The starting design is a helical minibinder of 93 residues, set against a bacterial anti-anti-sigma factor. Structures and binding outcomes here are all model predictions, and none has been measured.

Target sequence: MGVPLIEHDRYLLVPIQSRLTDTELSELRAALLRWVREQHPRGVMIDVTLLDVLDAYAVRTLSDVGHWARLGGAPTVVVGIRSEVAQAMDRFGLAFEEVATAPNWAEGLRVLAESA

Starting binder sequence: SRKYIRKGFKLLRRQLRDIEKTKKQIENVDKGDEEKLKKLKERYRMLLSIFAFDHDYLKDAVERLKKAEGDEEVEEWFEELEELEEIYLGFVN

Predicted starting complex, target first:
């Protein structure tokens, strides 16, 4: 799996740099949640700025990450959803559940800091 | 908290339904369509792996809560974890 898991200021940063297959996404999911259980980060930031599409499986998988990470004590935010990606999600009835969204890293960090 | 544990059980039950649906798709696929069969089997293995991971993750959370404040609801959750695992094992060859 090639998605880096980066710790910064006790936050777990997950920059998704290219579209992942369903298998790669599930592997990322497991690695991320294992990190949360073992390291207890202050929060998780998933950066999708470089993705031009978020399909139903990706949205469901990241939403599930938000739920399981929250159970492990770590709020999660997804940042960098491009406006055209957000518009496509609306057309297909896709919405993130159990995970916050923010337009960029700065706003994402504020969301995580306020989720105590 | 107890809210997040209850949601976890809902997610595990959904995952078992997805596993069952995929198993039925494998059983119903045209045997000559080897590419579709291969993709369905890959999805099936992936779904089984996700359930195993999430079940263990939820079990750890219930165990931690039991140590802090065990009660009848916690014991019911352990029973449900076992029931869901038995269903899961029925899908594993």
């Amino acid at each position: 799996m090639g998605v880096p898991l980066i710790e910064h200021d006790r936050y777990l940063l997950v920059p998704i740099q290219s579209r992942l297959t369903d298998t790669e996404l599930s592997e990322l999911r497991a690695a991320l949640l294992r990190w949360v259980r073992e390291q207890h980060p202050r929060g998780v930031m998933i950066d999708v700025t470089l993705l031009d599409v978020l399909d139903a499986y990706a949205v469901r998988t990241l939403s599930d990450v938000g739920h399981w990470a929250r159970l492990g004590g770590a709020p999660t935010v997804v940042v960098g959803i491009r406006s055209e990606v957000a518009q496509a999600m609306d057309r297909f009835g896709l919405a993130f559940e159990e995970v916050a969204t923010a337009p960029n890293w700065a706003e994402g960090l504020r969301v995580l800091a306020e989720s105590a | 908290s107890r809210k997040y544990i209850r949601k976890g059980f809902k997610l595990l039950r959904r995952q078992l339904r997805d596993i069952e649906k995929t198993k039925k798709q494998i059983e119903n696929v045209d045997k000559g369509d080897e590419e579709k069969l291969k993709k369905l089997k890959e999805r099936y293995r992936m779904l089984l792996s996700i359930f195993a991971f999430d079940h263990d993750y939820l079990k750890d959370a219930v165990e931690r809560l039991k140590k802090a404040e065990g009660d009848e609801e916690v014991e019911e959750w352990f029973e449900e974890l076992e029931e869901l695992e038995e269903i899961y094992l029925g899908f594993v060859n």

The binder lays its first two helices on a mostly helical patch of the target. From helix 1, Tyr4, Lys7, Gly8 and Leu11 sit along the target's His67, Trp68, Arg70 and Leu71, while Arg14 and Asp18 pair with the target's Asp64 and Arg60. From helix 2, Phe53, Tyr57 and Leu58 cover the area around the target's Leu33 and Trp68, and Asp54, Asp56 and Asp60 meet the target's Arg29 and Arg37. Each step makes substitutions in the incumbent, the best binder so far, and is judged against it.

Would Lys38Ala be considered an affinity-maturing change?

Prediction: No, affinity stays flat. Neither lysine nor alanine at this helix 2 position makes steady contact with the target, which probably explains the indifference. A new hydrogen bond from the binder's Glu42 to the target's Thr23 brings no evident benefit, and the starting design remains the incumbent.

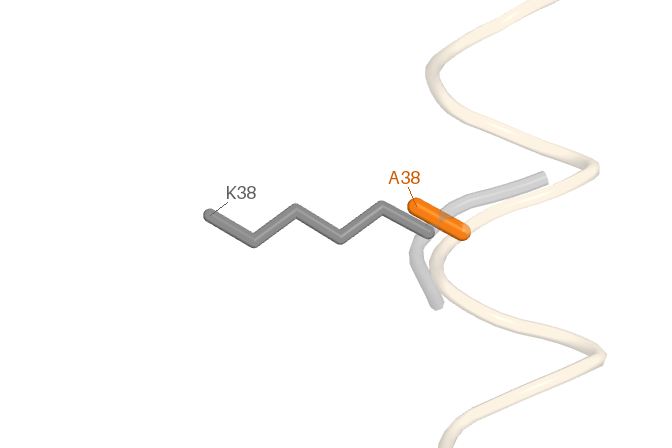
Lys38Ala, with the old side chain gray and the new one orange; target residues, blue in these close-ups, are too distant to appear here. Dashes in these pictures mark polar contacts in a single prediction; a bond that most other predictions lack is treated as absent in the text.

I'm worried that Lys7Met, Asp54Phe and Asp60Tyr might wreck binding. Should I be?

Prediction: Yes, binding is expected to worsen sharply, and the model cannot place the binder reliably. The replaced residues form salt bridges with the target's Glu98, Arg29 and Arg37, respectively, and Asp54 also hydrogen-bonds to the target's Trp68. Uncharged replacements cannot supply those bridges, though the blame cannot be divided among them. All are discarded.

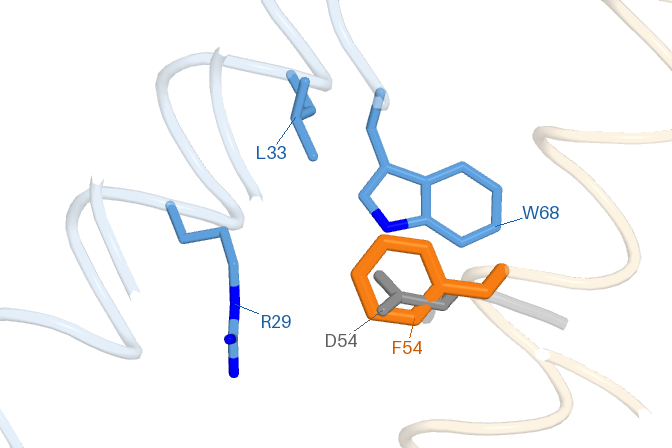
Asp54Phe beside the target's Arg29, Leu33 and Trp68.

Is Tyr57Glu an upgrade?

Prediction: No, a large downgrade. The binder's tyrosine lies against the target's Leu33, Arg37 and Trp68. Glutamate gains a salt bridge to that arginine but loses the leucine, and the binder's Lys7 loses its bridge to the target's Glu98. A charge seems a poor substitute for a broad ring on this partly greasy surface, so tyrosine stays.

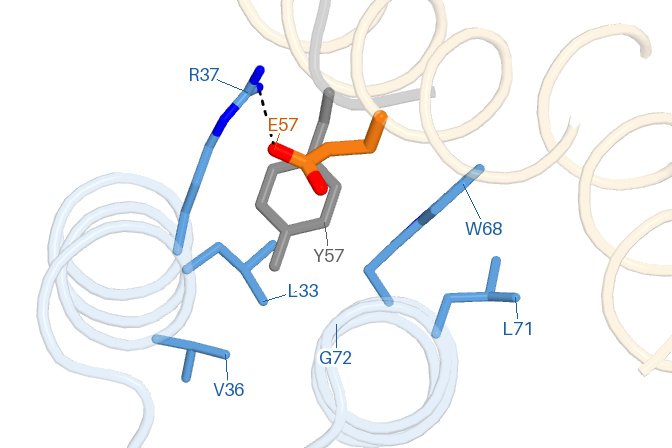
Tyr57Glu among target residues including Leu33, Arg37 and Trp68.

Would Gln15Ser with Asp56Val count as affinity maturation?

Prediction: No, the pair erodes affinity severely. Gln15 only grazes the target's Arg29, and serine has no lasting contact. Valine gives up Asp56's salt bridge to the target's Arg37, hardly reaching it. That lost charge pair is a plausible cause, but neither substitution is tested alone, and neither is kept.

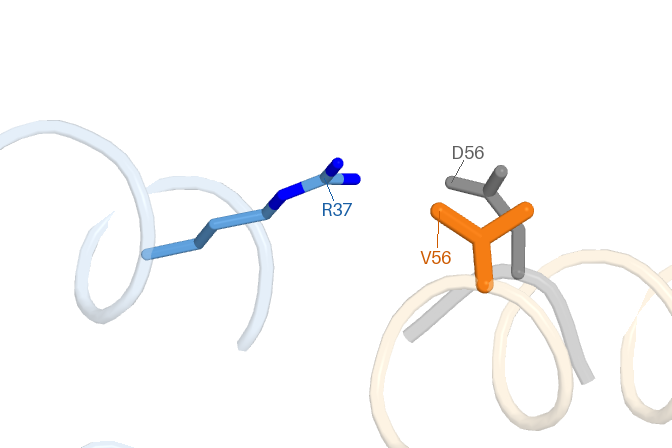
Asp56Val beside the target's Arg37.

Should I worry that Arg14Lys might wreck binding?

Prediction: No, it seems to leave binding alone. Arginine on helix 1 bridges to the target's Asp64 while resting against the target's like-charged Arg60. Lysine loses the bridge and the packing but stays near that positive charge. Those contacts appear dispensable, although with nothing gained the incumbent keeps Arg14.

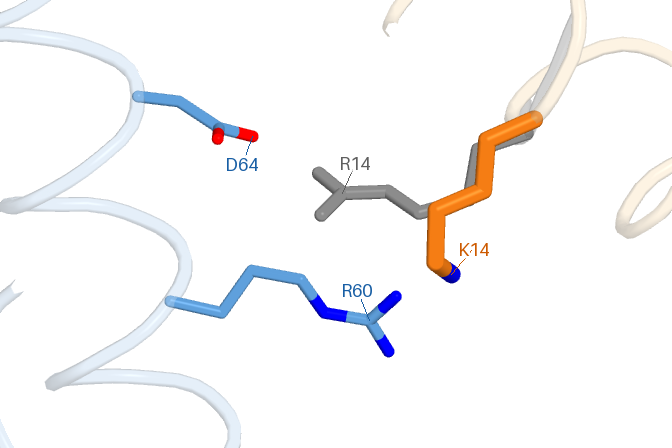
Arg14Lys with the target's Arg60 and Asp64.

Is Asp18Glu with Lys59Leu an upgrade?

Prediction: No, more of a sidegrade. The longer acid at position 18 preserves the salt bridge to the target's Arg60, and position 59 stays clear of the target either way. The binder's Asp60 lets go of the target's Arg37 at no apparent cost, suggesting that this bridge is secondary. The incumbent stands.

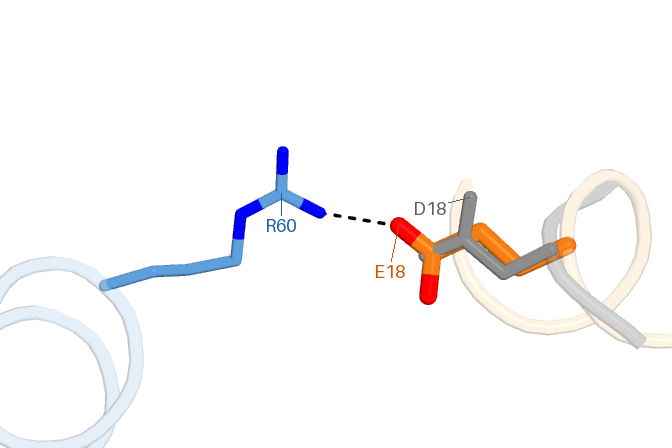
Asp18Glu beside the target's Arg60.

Would Leu11Ile with Gln15Glu be considered affinity-maturing?

Prediction: Yes, the pair matures affinity. Isoleucine retains leucine's packing on the target's His67 and Trp68. Glutamate turns a glancing contact with the target's Arg29 into a salt bridge, despite lying near the target's negative Asp64, and the binder's Tyr4 gains a backbone hydrogen bond to the target's His67. The new bridge is an appealing explanation, but the credit belongs to the pair, and both enter the incumbent.

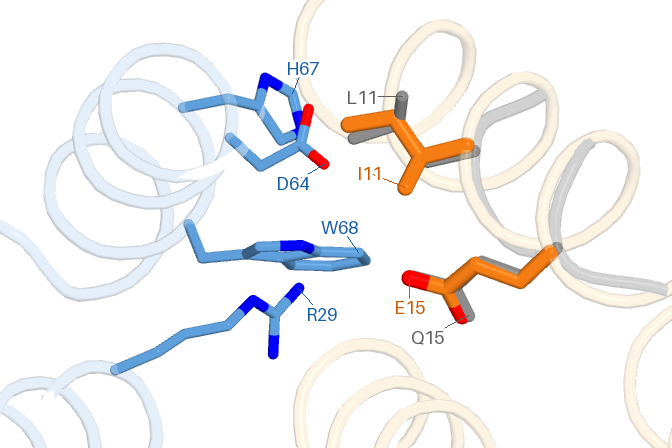
Leu11Ile and Gln15Glu with the target's Arg29, Asp64, His67 and Trp68.

I'm worried about Tyr4Ile, Ile11Pro and Ala61Arg together. Should I be?

Prediction: Yes, binding is expected to become much weaker. Pro11 and Arg61 keep their predecessors' target partners, and Ile4 touches the target's Arg70 and Leu71. However, binder positions 4, 7 and 8 all lose hold of the target's His67, and Lys7 loses its bridge to the target's Glu98. Proline, which lacks a backbone amide hydrogen, may distort helix 1, though the other substitutions could contribute. None is retained.

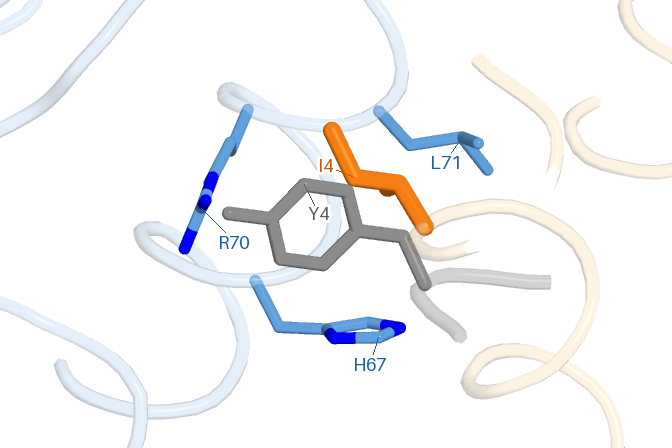
Tyr4Ile beside the target's His67, Arg70 and Leu71.

Is Ile11Arg with Asp56Glu an upgrade?

Prediction: No, a steep downgrade. Arg11 still packs on the target's His67 and Trp68 and adds salt bridges to its Asp64 and Glu98. Meanwhile, the binder's Lys7 loses its target contacts, Tyr4 loses its backbone hydrogen bond, and Glu56 fails to reproduce aspartate's bridge to the target's Arg37. The new charge pairs may simply displace more useful interactions. Both substitutions are dropped.

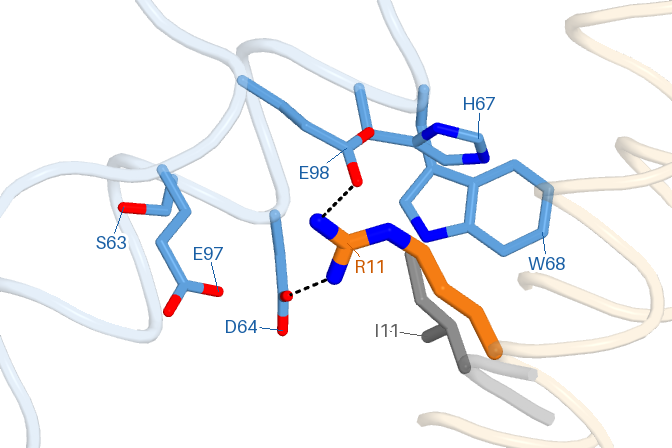
Ile11Arg among target residues including Asp64, His67, Trp68 and Glu98.

Would Tyr4Leu be an affinity-maturing change?

Prediction: Yes, it matures affinity. Leucine keeps the backbone hydrogen bond to the target's His67 and the packing on its His67 and Arg70, and adds contact with its Leu71. On helix 2, Met46 settles against the target's Tyr57, and the binder's own Tyr57 hydrogen-bonds to the backbone of the target's Trp68. A smaller aliphatic side chain may let both helices seat better. Leu4 joins the incumbent.

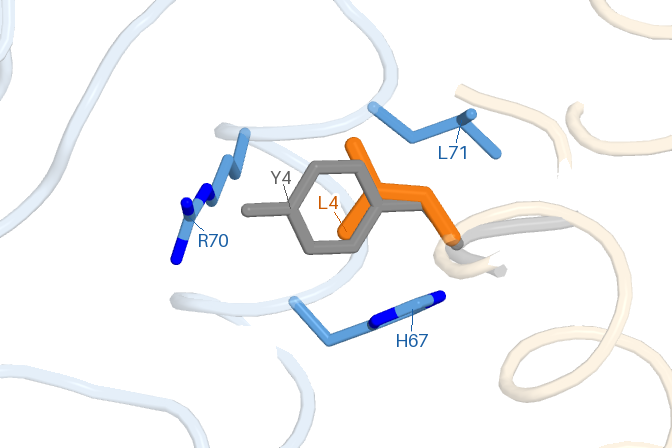
Tyr4Leu with the target's His67, Arg70 and Leu71.

Should I be worried about Ile50Lys?

Prediction: Yes, binding is expected to worsen. Isoleucine on helix 2 just brushes the target's Ser26, Arg29 and Tyr57. Lysine presses against that arginine, which loses its salt bridge to the binder's Glu15, while the binder's Met46 slips off the target's Tyr57. A positive charge here probably disturbs the acids' hold on the arginine, and Ile50 stays.

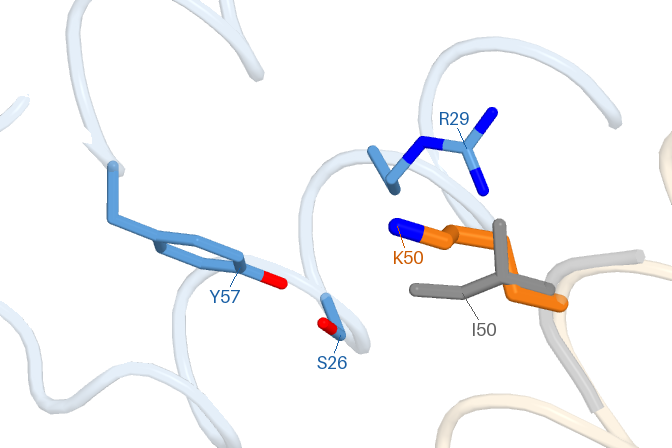
Ile50Lys near the target's Ser26, Arg29 and Tyr57.

Is the combination of Lys7Gln, Glu42Thr and Met46Ile an upgrade?

Prediction: No, a sidegrade. Gln7 packs on the target's His67 and Glu98 as lysine does, suggesting that its charge is optional. Ile46 trades methionine's contacts with the target's Asp22, Ser26 and Tyr57 for its Thr23, which Thr42 also skims, unlike the glutamate before it. This end of helix 2 appears adaptable, but the incumbent is unchanged.

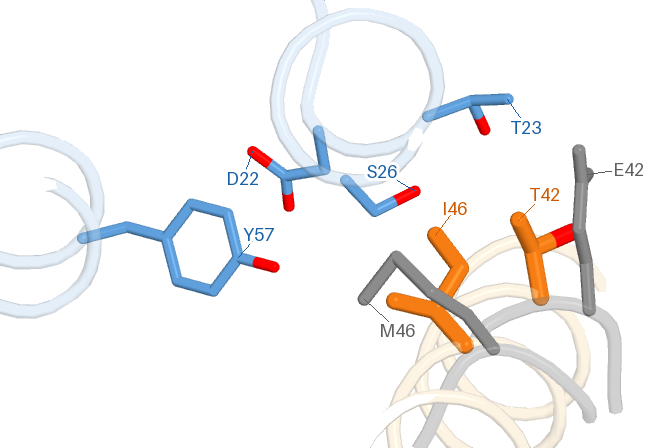
Met46Ile and Glu42Thr with the target's Asp22, Thr23, Ser26 and Tyr57.

Would Ser49Asn, Glu85Lys and Leu89Glu together mature affinity?

Prediction: No, affinity stays about level. Position 49 on helix 2 and positions 85 and 89 on helix 3 have no steady target partner before or after. The binder's Tyr57 loses its hydrogen bond to the backbone of the target's Trp68, apparently harmlessly. The set is not adopted.

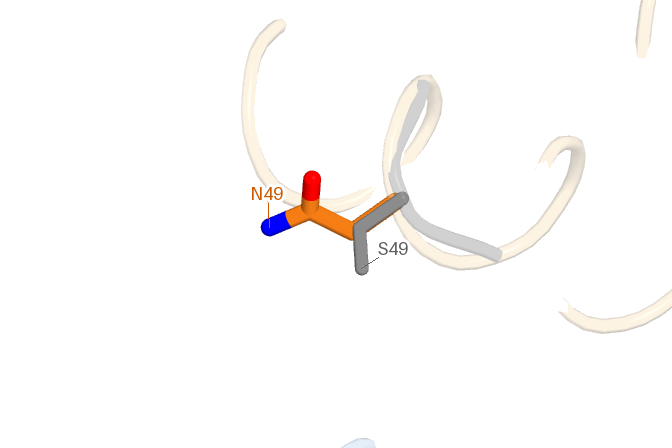
Ser49Asn, with no target residue near enough to be drawn.

I'm worried Asp54Arg might wreck binding. Should I be?

Prediction: Yes, binding is expected to deteriorate badly, with no dependable placement of the binder. Aspartate bridges to the target's Arg29 and both packs on and hydrogen-bonds to its Trp68. Arginine brings bulk and the opposite charge. Together with the earlier set containing Asp54Phe, this suggests a need for a small acid, and Asp54 stays.

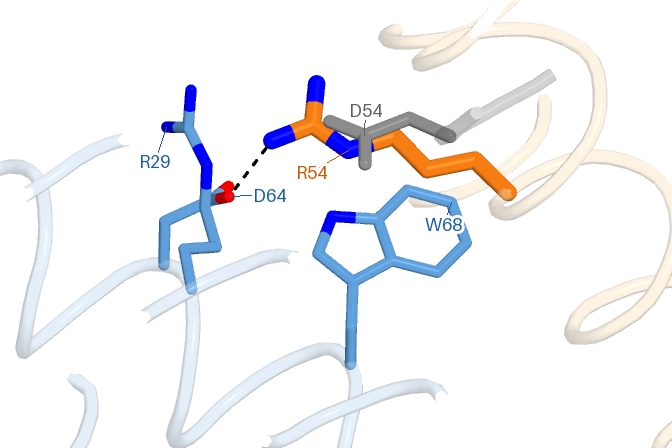
Asp54Arg with the target's Arg29, Asp64 and Trp68.

Are Leu4Val, Arg14Lys and Asp18Asn together an upgrade?

Prediction: No, a major downgrade. Val4 keeps the target's Arg70 and Leu71 but loses its His67, as Ile4 did. Lys14 and Asn18 give up the salt bridges to the target's Asp64 and Arg60. Since Arg14Lys alone is neutral, suspicion falls on the other substitutions or on the combination. All are rejected.

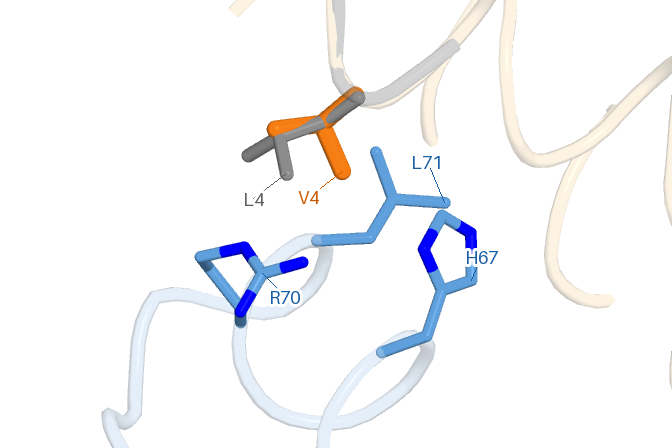
Leu4Val beside the target's His67, Arg70 and Leu71.

Would Ile50Val be considered affinity-maturing?

Prediction: No, affinity hardly moves. Valine still brushes the target's Ser26 and Arg29, though no longer its Tyr57. The binder's Arg43 gains a salt bridge to the target's Asp22 and Met46 reaches the target's Thr23, while the binder's Tyr57 leaves the target's Gly72. A smaller uncharged residue seems acceptable here, but it does not displace the incumbent.

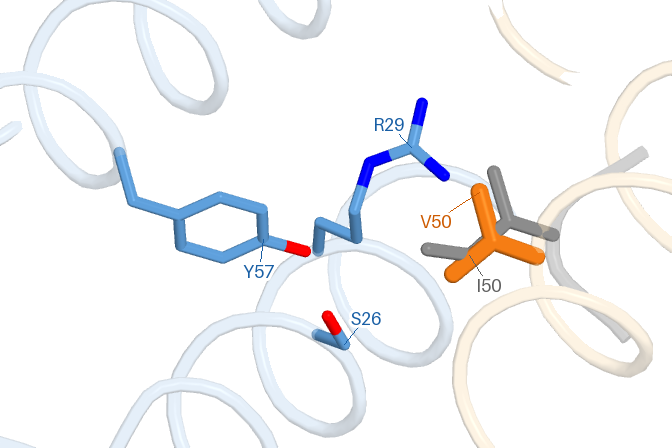
Ile50Val near the target's Ser26, Arg29 and Tyr57.

Should I worry about Leu4Met, Ile11Leu and Arg14Pro?

Prediction: Yes, binding is expected to fall a long way. Met4 and Leu11 preserve the existing contacts, but Pro14 abandons the target's Arg60 and Asp64, and the binder's Asp54 loses its hydrogen bond to the target's Trp68. Because Lys14 loses the same salt bridge harmlessly, proline's disruption of helix 1 is a likelier cause, though it is not isolated. The incumbent holds.

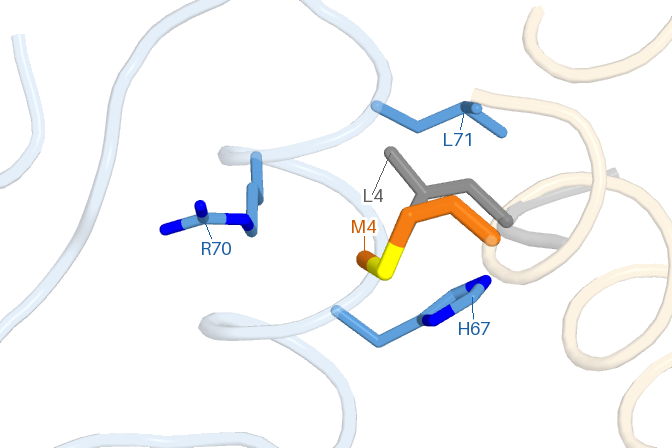
Leu4Met with the target's His67, Arg70 and Leu71.

Is the combination of Ser49Asn, Ile50Val and Ala68Arg an upgrade?

Prediction: Yes, an upgrade. Binder positions 49 and 68 make no steady target contact before or after, and Val50 lightly touches the target's Ser26 and Arg29. The binder's Arg43 and Met46 gain the target's Asp22 and Thr23, but that also happens with Ile50Val alone, which is neutral. The contacts therefore leave the improvement unexplained. All three substitutions are carried forward.

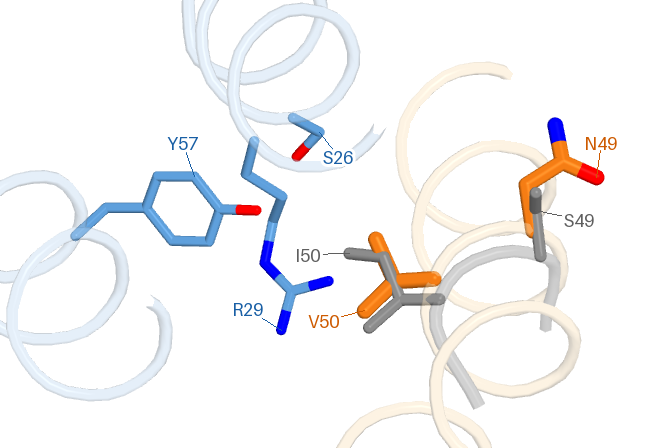
Ile50Val and Ser49Asn with the target's Ser26, Arg29 and Tyr57.

That incumbent is the best design overall, with a confidently modelled interface and much better predicted binding than the start. It carries Tyr4Leu, Leu11Ile, Gln15Glu, Ser49Asn, Ile50Val and Ala68Arg.

Final binder sequence: SRKLIRKGFKILRRELRDIEKTKKQIENVDKGDEEKLKKLKERYRMLLNVFAFDHDYLKDAVERLKKREGDEEVEEWFEELEELEEIYLGFVN

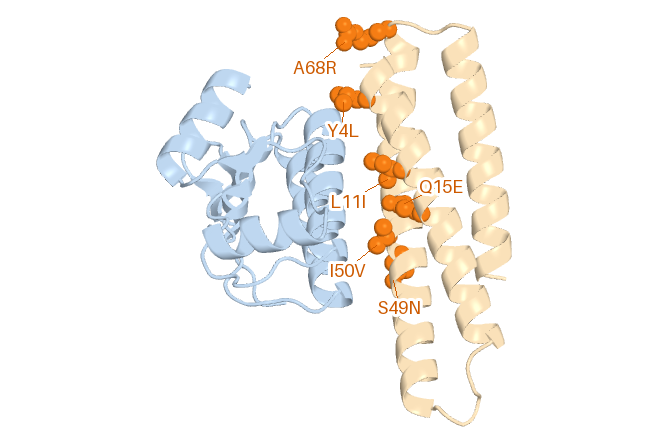
The final complex, with the target pale blue, the binder pale orange and the side chains that differ from the start as orange spheres.

What does this target want from a binder?

The predictions favor nonpolar cover for the target's His67, Trp68 and Leu71, supplied by an unbroken helix 1 with leucine at position 4 and an aliphatic residue such as isoleucine at 11. On helix 2, they favor the aromatic Tyr57 across the target's Leu33, Arg37 and Trp68, flanked by Phe53 and Leu58, which remain untested.

They also favor acids facing the target's arginines. The clearest case is Asp54 at the target's Arg29 and Trp68. Glu15 at the target's Arg29, Asp56 at its Arg37 and an acid at 18 near its Arg60 are supported only by combined substitutions. Binder positions 7, 42 and 46 appear more forgiving.

The predictions argue against positive charge at binder positions 50 and 54 and against trading Tyr57 for an acid. Less directly, they discourage proline within helix 1 and beta-branched residues at position 4. An added salt bridge is no assurance of better predicted binding when it costs the packing or pairing around it.